The target is a GNAT family N-acetyltransferase from Paenibacillaceae: MNMIQEGNAFLIKEGDEVVGEVTFRMAGDKTLVLDHTFVAPEKRGQKLAEDLIRRVVEYARETNRKVVPACSYADAQFRRHKEYADVWER

The starting design is a 92-residue minibinder: DKRERLRALTRETLRRPPDSFSRAEAQERLDAIYRLARAVPLSREDYVRAIRAVEHLERALELNGGREEGPEGAEPDYVRERLREKLAALDQ

Structure prediction before any mutation:
């Protein structure tokens, strides 16, 4: 399974099938609004969604941006992972 | 065949009253609609019907106390927006 970036999304593919994704939108020049997380039912419980959120955090760091976790999964991840505090915008 | 599967899924979903779905069943259908509609281009009629099915499933989830906290599944408002974008793109 490969993780790739397509525009404002990170995707995990298995063959031609997208089995995980996270999307965000730009809010000005300093903020990513993380608005969607999805993992295919057959792939849940394998930490794919955690990996996708981590990749968005890394991207925010690379681009000097903060992250607003605007979907419930992302919000829970930011609450759980104190190491994301450097990019967490409330 | 993904188109045919989507047509069958959306039609079947719309035939059932919203209170006939469990939370898990409604979420499974929402996930399936999202995956199928993302995978292949559809006709205008198919996108319109899929949007109606998503609205139907959103009501089903509301009747069952909403989505689970922190779910990894598709969100109704996000799926609806993506379908509307694809529908609008057919006008180009």
């Amino acid at each position: 399974m490969n993780m790739i970036q397509e525009g404002n999304a990170f995707l995990i593919k298995e063959g031609d099938e997208v089995v995980g994704e996270v999307t965000f939108r730009m809010a000005g020049d300093k903020t990513l609004v993380l608005d969607h997380t999805f993992v295919a039912p057959e792939k849940r419980g394998q930490k794919l969604a955690e990996d996708l959120i981590r990749r968005v955090v890394e991207y925010a760091r690379e681009t000097n941006r903060k992250v607003v976790p605007a979907c419930s999964y992302a919000d829970a991840q930011f609450r759980r992972h104190k190491e994301y505090a450097d990019v967490w915008e409330r | 065949d993904k188109r045919e599967r989507l047509r069958a899924l959306t039609r079947e979903t719309l035939r059932r009253p919203p209170d006939s779905f469990s939370r898990a069943e409604a979420q499974e259908r929402l996930d399936a609609i999202y995956r199928l509609a993302r995978a292949v281009p559809l006709s205008r009629e198919d996108y319109v019907r899929a949007i109606r099915a998503v609205e139907h499933l959103e009501r089903a989830l509301e009747l069952n106390g909403g989505r689970e906290e922190g779910p990894e599944g598709a969100e109704p408002d996000y799926v609806r927006e993506r379908l509307r974008e694809k529908l609008a793109a057919l006008d180009q």

The site spans the target's strands, where Phe38 offers an aromatic surface and Glu17 and Glu21 carry negative charge, and extends to its Arg44 and Tyr73. The binder meets it mainly with helix 2 and the loop before helix 4. All structures and outcomes here are computed predictions, not measurements, and only experiments could confirm them.

## Mutant 1: two loop positions

Pro71→Arg and Ala74→Glu add charges to the binder's loop. The proline grazes target Ser72 and Tyr73, and the alanine rests on target Phe38. The calculation strongly disfavors the pair and finds no reliable binding mode. Glutamate probably suits an aromatic surface poorly, though either mutation could be responsible.

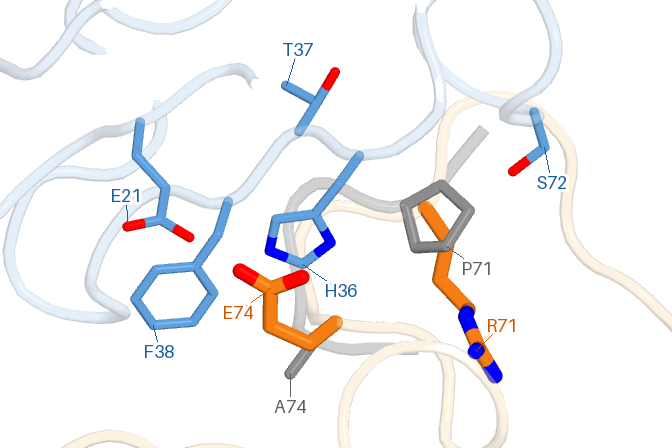
Ala74→Glu and Pro71→Arg are overlaid on the earlier pose near target Phe38 and Ser72, with old side chains gray, new ones orange and target residues blue. Here and below, any dashes link polar atoms that lie close in one sampled model; the description keeps to bonds found in a majority of the models.

## Mutant 2: helix 2 and the loop

This mutant combines Asp31→Glu, Arg38→Tyr and Glu75→His. Binder Asp31 and Arg38 form salt bridges with target Arg44 and Glu21, respectively, while Glu75 brushes target Cys71 and Ser72. The set is disfavored, and its placement is uncertain. Tyrosine cannot replace arginine's charge, which may contribute.

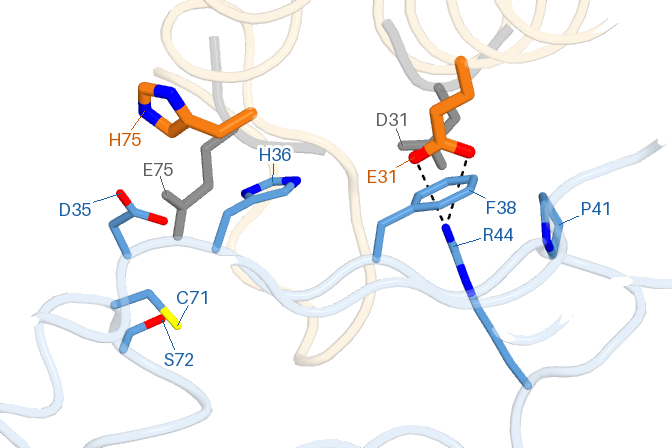
Asp31→Glu and Glu75→His appear with target Phe38, Arg44 and Ser72.

## Mutant 3: exchanging rings and charges

The mutations are Tyr34→Arg, Pro71→Ala, Glu72→Tyr and Ala74→Asp. Binder Tyr34 hydrogen-bonds to target Glu21 and, like Ala74, lies against target Phe38. Binder Glu72 shares a backbone hydrogen bond with target Val39. The calculation disfavors this mutant and yields no dependable complex. Putting two charges beside a phenyl ring is a plausible cost.

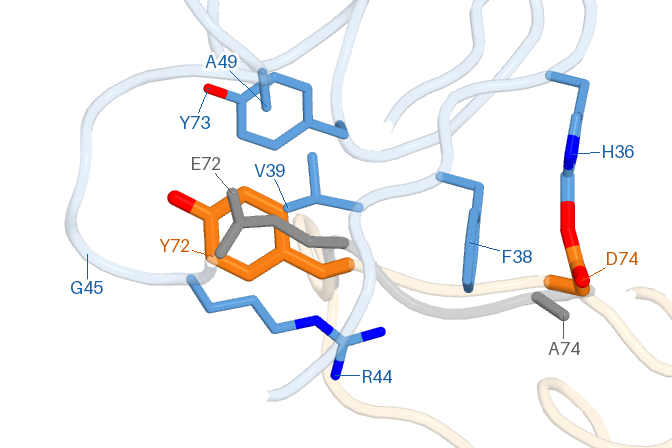
Glu72→Tyr and Ala74→Asp are shown with target Phe38, Val39 and Tyr73.

## Mutant 4: less polar helices

Lys2→Leu, Arg35→Gln, Asp77→Ala and Tyr78→Phe come together. Binder Lys2 and Arg35 both pair with target Glu17, the arginine also with target Glu42. Binder Tyr78 hydrogen-bonds to target Thr23, and Asp77 has no lasting partner. The combination is favored and becomes the current lead.

Those salt bridges and the hydrogen bond disappear, but Gln35 still contacts target Phe38, and Phe78 still meets target His36. Binder Glu72 gains a hydrogen bond to the backbone of target Gly45. The lost polar contacts may have been worth little, since water competes for such groups, but no single mutation can be credited.

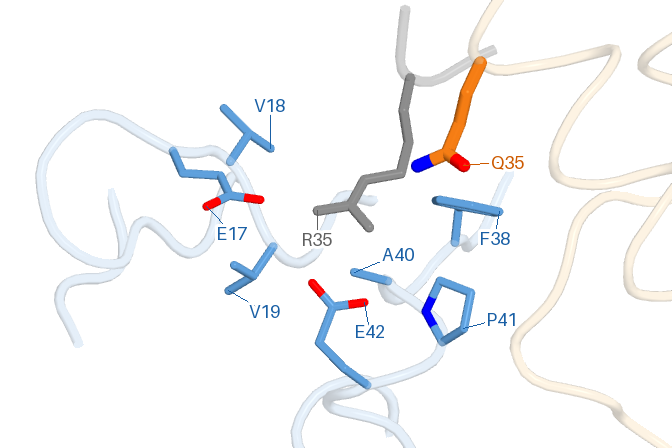
Arg35→Gln is drawn with target Glu17, Phe38 and Glu42.

## Mutant 5: a hydroxyl and a charge reversal

Gly70→Ser and Glu75→Arg alter the loop. In the current lead, Gly70 skims target Ser72, Tyr73 and Ala76, while Glu75 contacts target Cys71 and hydrogen-bonds to target Ser72. This pair is strongly disfavored, with no convincing docked structure. Arginine cannot accept hydrogen bonds as a carboxylate does, which may explain part of the loss.

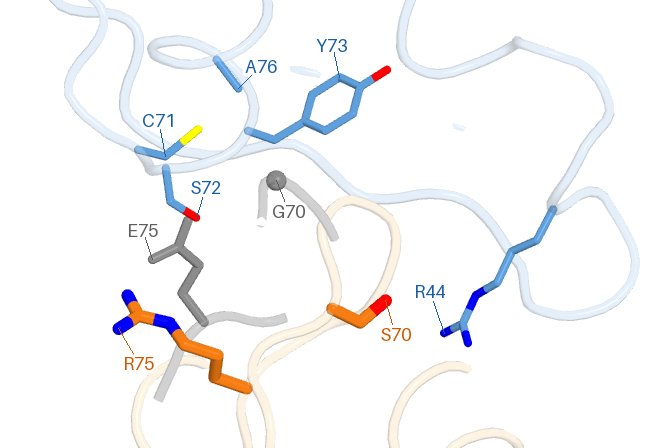
Glu75→Arg and Gly70→Ser appear near target Cys71, Ser72 and Tyr73.

## Mutant 6: the amino terminus

Asp1→Ser changes a residue with no persistent target contact. The calculation is essentially indifferent, so the current lead stays. Serine finds no partner either, consistent with a position outside the interface.

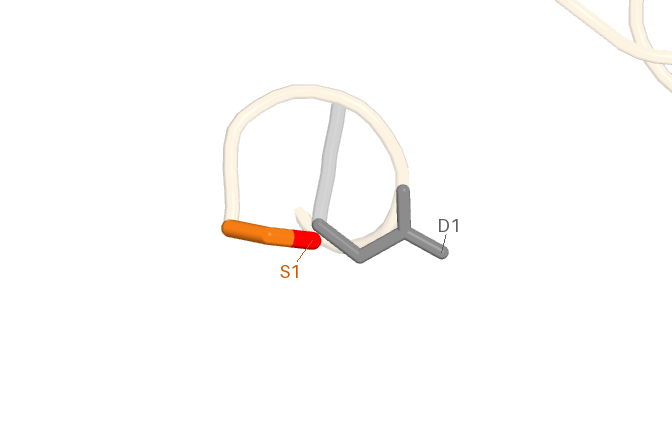
Asp1→Ser is shown with no target residue close enough to draw.

## Mutant 7: four charged positions

The mutations are Arg38→Lys, Arg67→Leu, Glu69→Leu and Glu72→Gly. Binder Arg38 pairs with target Glu21, Glu69 pairs with target Arg80, and Arg67 just reaches target Ser72. Binder Glu72 nestles among target Val39, Arg44, Ala49 and Tyr73. The mutant is disfavored.

Lys38 keeps its salt bridge and Gly72 keeps the backbone bond to target Val39, adding one to target Arg44, but both leucines only brush target Ser72. Losing the salt bridge at binder position 69 and the packing at 72 probably outweighs new contacts, including Pro71 with target Tyr73.

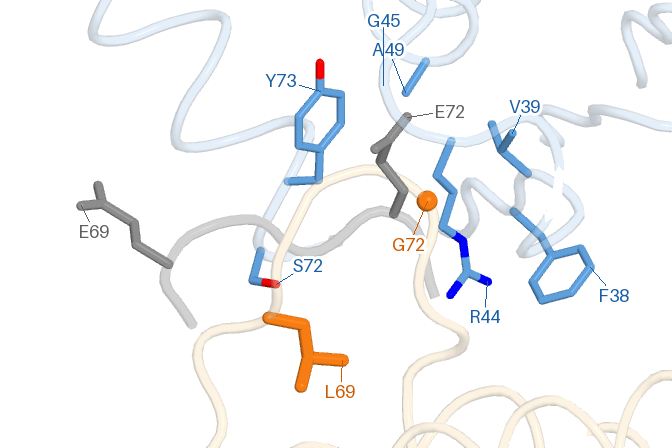
Glu72→Gly and Glu69→Leu are shown with target Val39, Arg44 and Ser72.

## Mutant 8: proline in the loop

Gly70→Pro replaces the glycine that lightly contacts target Ser72, Tyr73 and Ala76. The calculation strongly disfavors it and cannot place the binder reliably. Proline restricts the backbone and lacks an amide hydrogen, so it may prevent the loop's bound shape.

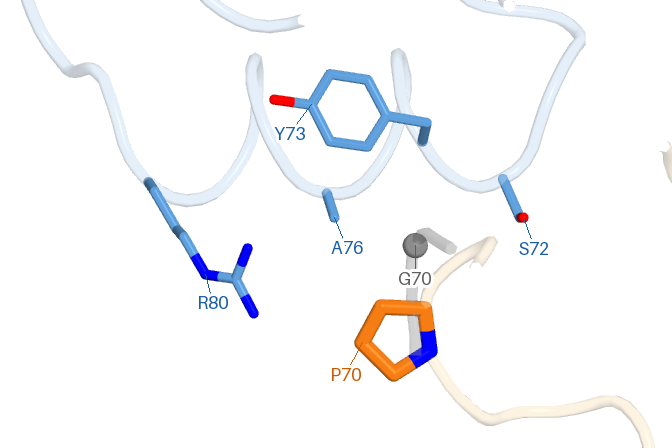
Gly70→Pro is overlaid on the earlier pose near target Ser72, Tyr73 and Ala76.

## Mutant 9: another loop glycine

Gly73→Ser adds a small side chain where the binder passes close to target Thr37, Phe38 and Arg44. It is strongly disfavored, and no trustworthy complex emerges. This position may lack room for a side chain, or need backbone angles that suit glycine.

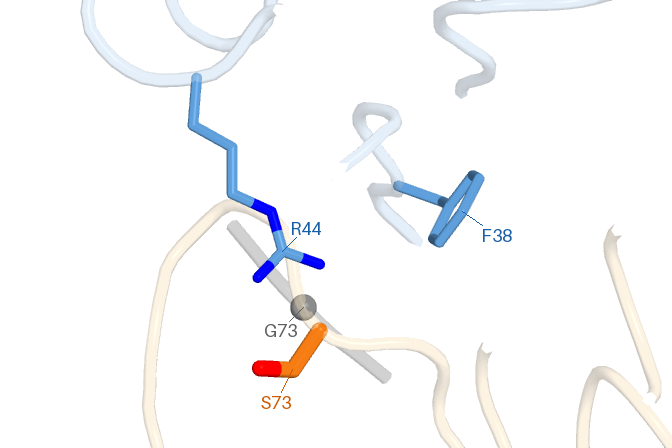
Gly73→Ser appears beside target Phe38 and Arg44.

## Mutant 10: rearranging charges

Arg38→Glu and Glu69→Asp alter the partners of target Glu21 and Arg80, while Glu72→Arg changes the residue lying against target Arg44. The calculation strongly disfavors the trio, leaving its binding mode unresolved. Both charge reversals would bring like charges together, making repulsion a likely cause.

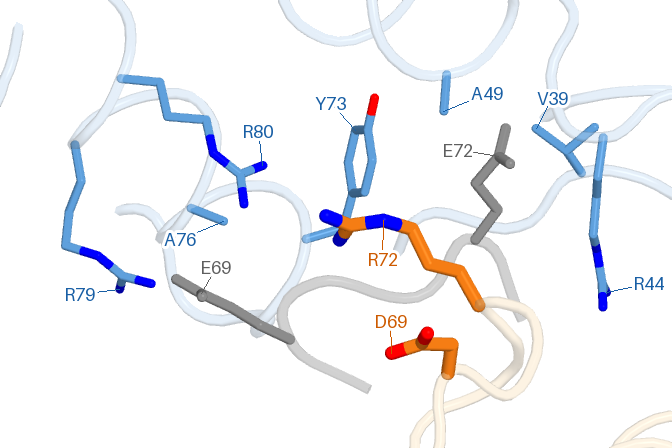
Glu72→Arg and Glu69→Asp are overlaid on the earlier pose near target Arg44, Arg79 and Arg80.

## Mutant 11: neutral polar side chains

Gly70→Asn, Glu72→Thr and Gly73→Gln replace two glycines that skim the target and the glutamate bonded to target Val39. The result is strongly disfavored, without a credible arrangement of the partners. Since even serine is poorly tolerated at binder position 73, glutamine there could be enough to explain it.

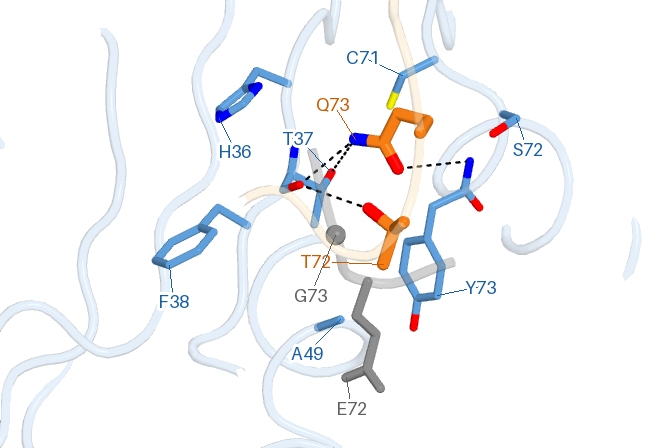
Glu72→Thr and Gly73→Gln are drawn with target Thr37, Phe38 and Tyr73.

## Mutant 12: two helices and the loop

This mutant carries Ala39→Ser, His56→Asn and Gly70→Asp. Neither Ala39 in helix 2 nor His56 in helix 3 has a stable target contact, and Gly70 makes only glancing ones. The calculation favors the set, which becomes the current lead.

Ser39 touches target Glu17 and hydrogen-bonds to the backbone of target Val18, Asp70 forms a salt bridge with target Arg44, and Asn56 remains unengaged. The binder also shifts, bringing Leu2 and Arg5 to target Glu17 and Asp31 to target Pro41, while losing hydrogen bonds to target His36 and Gly45. The new contacts plausibly help together, and binder position 70 evidently need not be glycine.

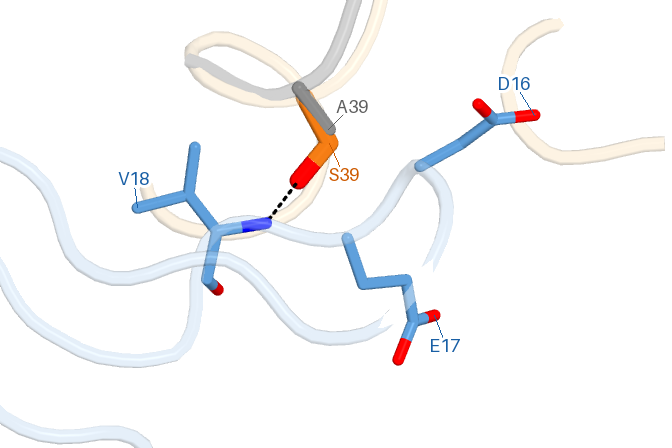
Ala39→Ser is shown near target Glu17 and Val18, with the old binder overlaid on the new pose.

## Mutant 13: two shorter side chains

Arg23→Ala changes a helix 2 residue with no regular target partner, and Glu75→Asp shortens one that now leans on target His36 and makes a backbone hydrogen bond to it. The pair is favored and carried forward. Asp75 keeps the bond but loses the packing, and Ala23 gains no contact, so the contacts do not explain the improvement.

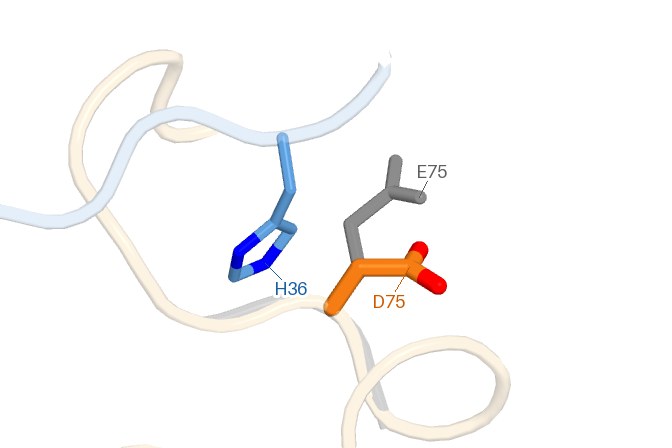
Glu75→Asp appears beside target His36.

## Mutant 14: threonine in helix 1

Thr10→Asn alters a position that does not consistently touch the target. Favored by the calculation, this mutant becomes the current lead. Asn10 makes no lasting contact either; an indirect effect on the binder's helices is possible, but the interface offers no explanation.

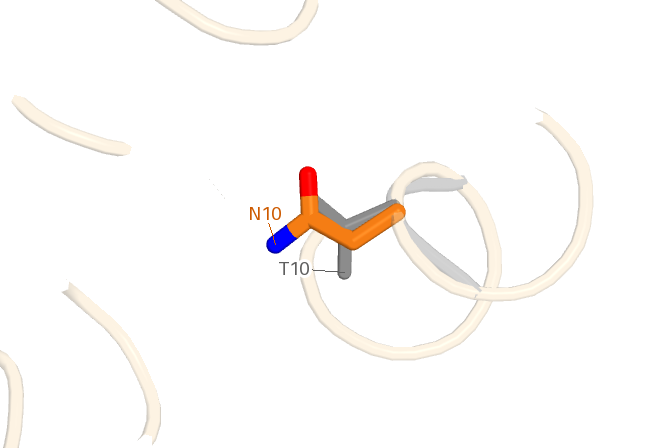
Thr10→Asn is shown with no target residue within drawing range.

## Mutant 15: helix 1 and the loop

Arg5→Lys changes the salt-bridge partner of target Glu17, while Pro71→Leu and Glu72→Gln change residues resting against target Tyr73. The calculation strongly disfavors the combination.

Leu71 and Gln72 preserve and even extend their contacts, but Lys5 no longer holds target Glu17. Binder Lys86 also loses a salt bridge to target Glu6, and Asp70 its packing against target Arg44. The lost bridges may matter most, though the mutations are not tested separately.

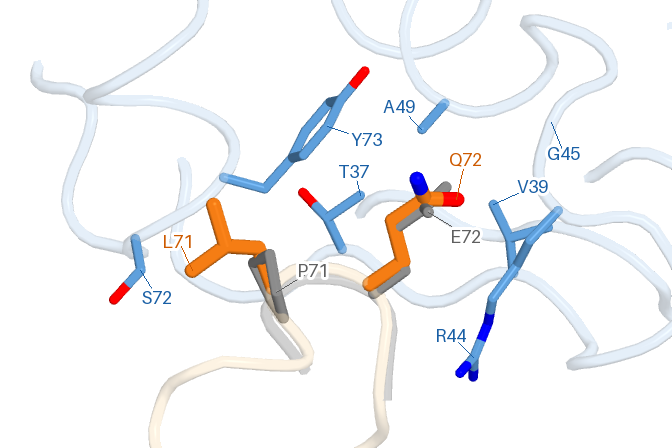
Glu72→Gln and Pro71→Leu are drawn with target Val39, Arg44 and Tyr73.

## Mutant 16: four polar contacts

The mutations are Tyr34→Phe, Ser39→Thr, Glu72→Phe and Arg82→His. Binder Tyr34 and Arg82 both engage target Glu21, while Ser39 and Glu72 bond to the target backbone at Val18 and Val39. This mutant is strongly disfavored and has no well-defined placement. Stripping partners from target Glu21 could be costly, as could a bulky ring at binder position 72.

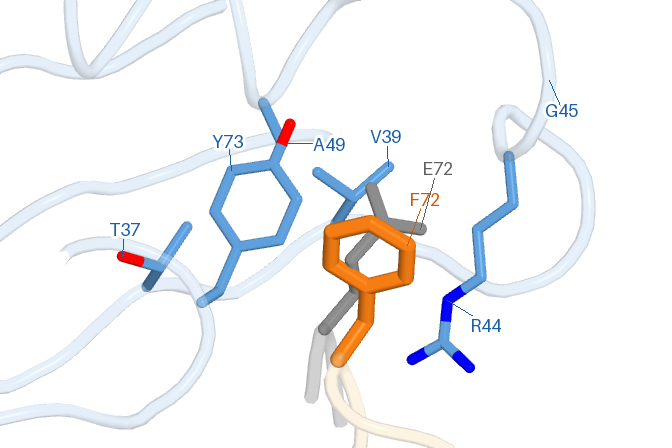
Glu72→Phe appears among target Val39, Arg44, Ala49 and Tyr73.

## Mutant 17: methionine in helix 1

Arg5→Met replaces the arginine paired with target Glu17 by a long, neutral side chain. The calculation strongly disfavors it. Met5 makes no sustained contact, suggesting that the salt bridge matters and that its loss also hurt the earlier mutant carrying lysine here.

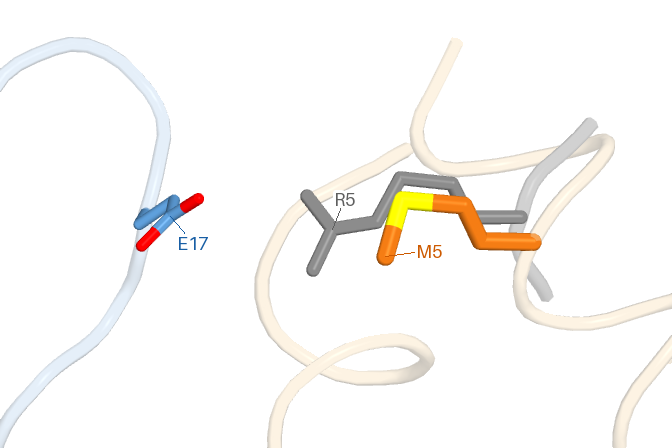
Arg5→Met is shown with target Glu17.

## The resulting design

The best design is mutant 14, which accumulates the mutations of mutants 4, 12, 13 and 14. It is strongly favored over the start, and its interface is predicted with confidence.

Its sequence is: DLRERLRALNRETLRRPPDSFSAAEAQERLDAIYQLARSVPLSREDYVRAIRAVENLERALELNGGREEDPEGADPAFVRERLREKLAALDQ

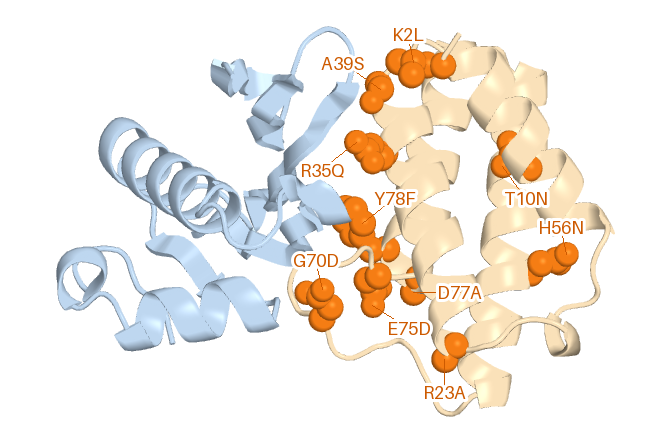
The whole final complex shows the target in pale blue and the binder in pale orange, with side chains that differ from the start as orange spheres.

## What this target wants

The predictions favor positive charges and hydrogen-bond donors facing the target's acidic strands: binder Arg5 at target Glu17, binder Tyr34, Arg38 and Arg82 at target Glu21, and binder Arg38 and Lys86 at target Glu6. Of these, only Arg5 is tested alone. Not every partner needs a charge, since binder Leu2 touches target Glu17, and Gln35 and Ser39 bond to the backbone of target Val18. Binder Tyr34 and the small Ala74 help cover target Phe38, while Phe78 lies against target His36.

Near target Arg44, the favored binder is acidic, with Asp31, Asp70 and Glu72, the last combining side-chain packing with a backbone bond to target Val39. Its loop also keeps Gly73 and reaches target His36 through Asp75.

The predictions argue against proline at binder position 70, a side chain at 73 and loss of Arg5. Less directly, because the evidence comes from combined mutations, they discourage replacing Glu72, putting an acid at position 74 and setting like charges face to face.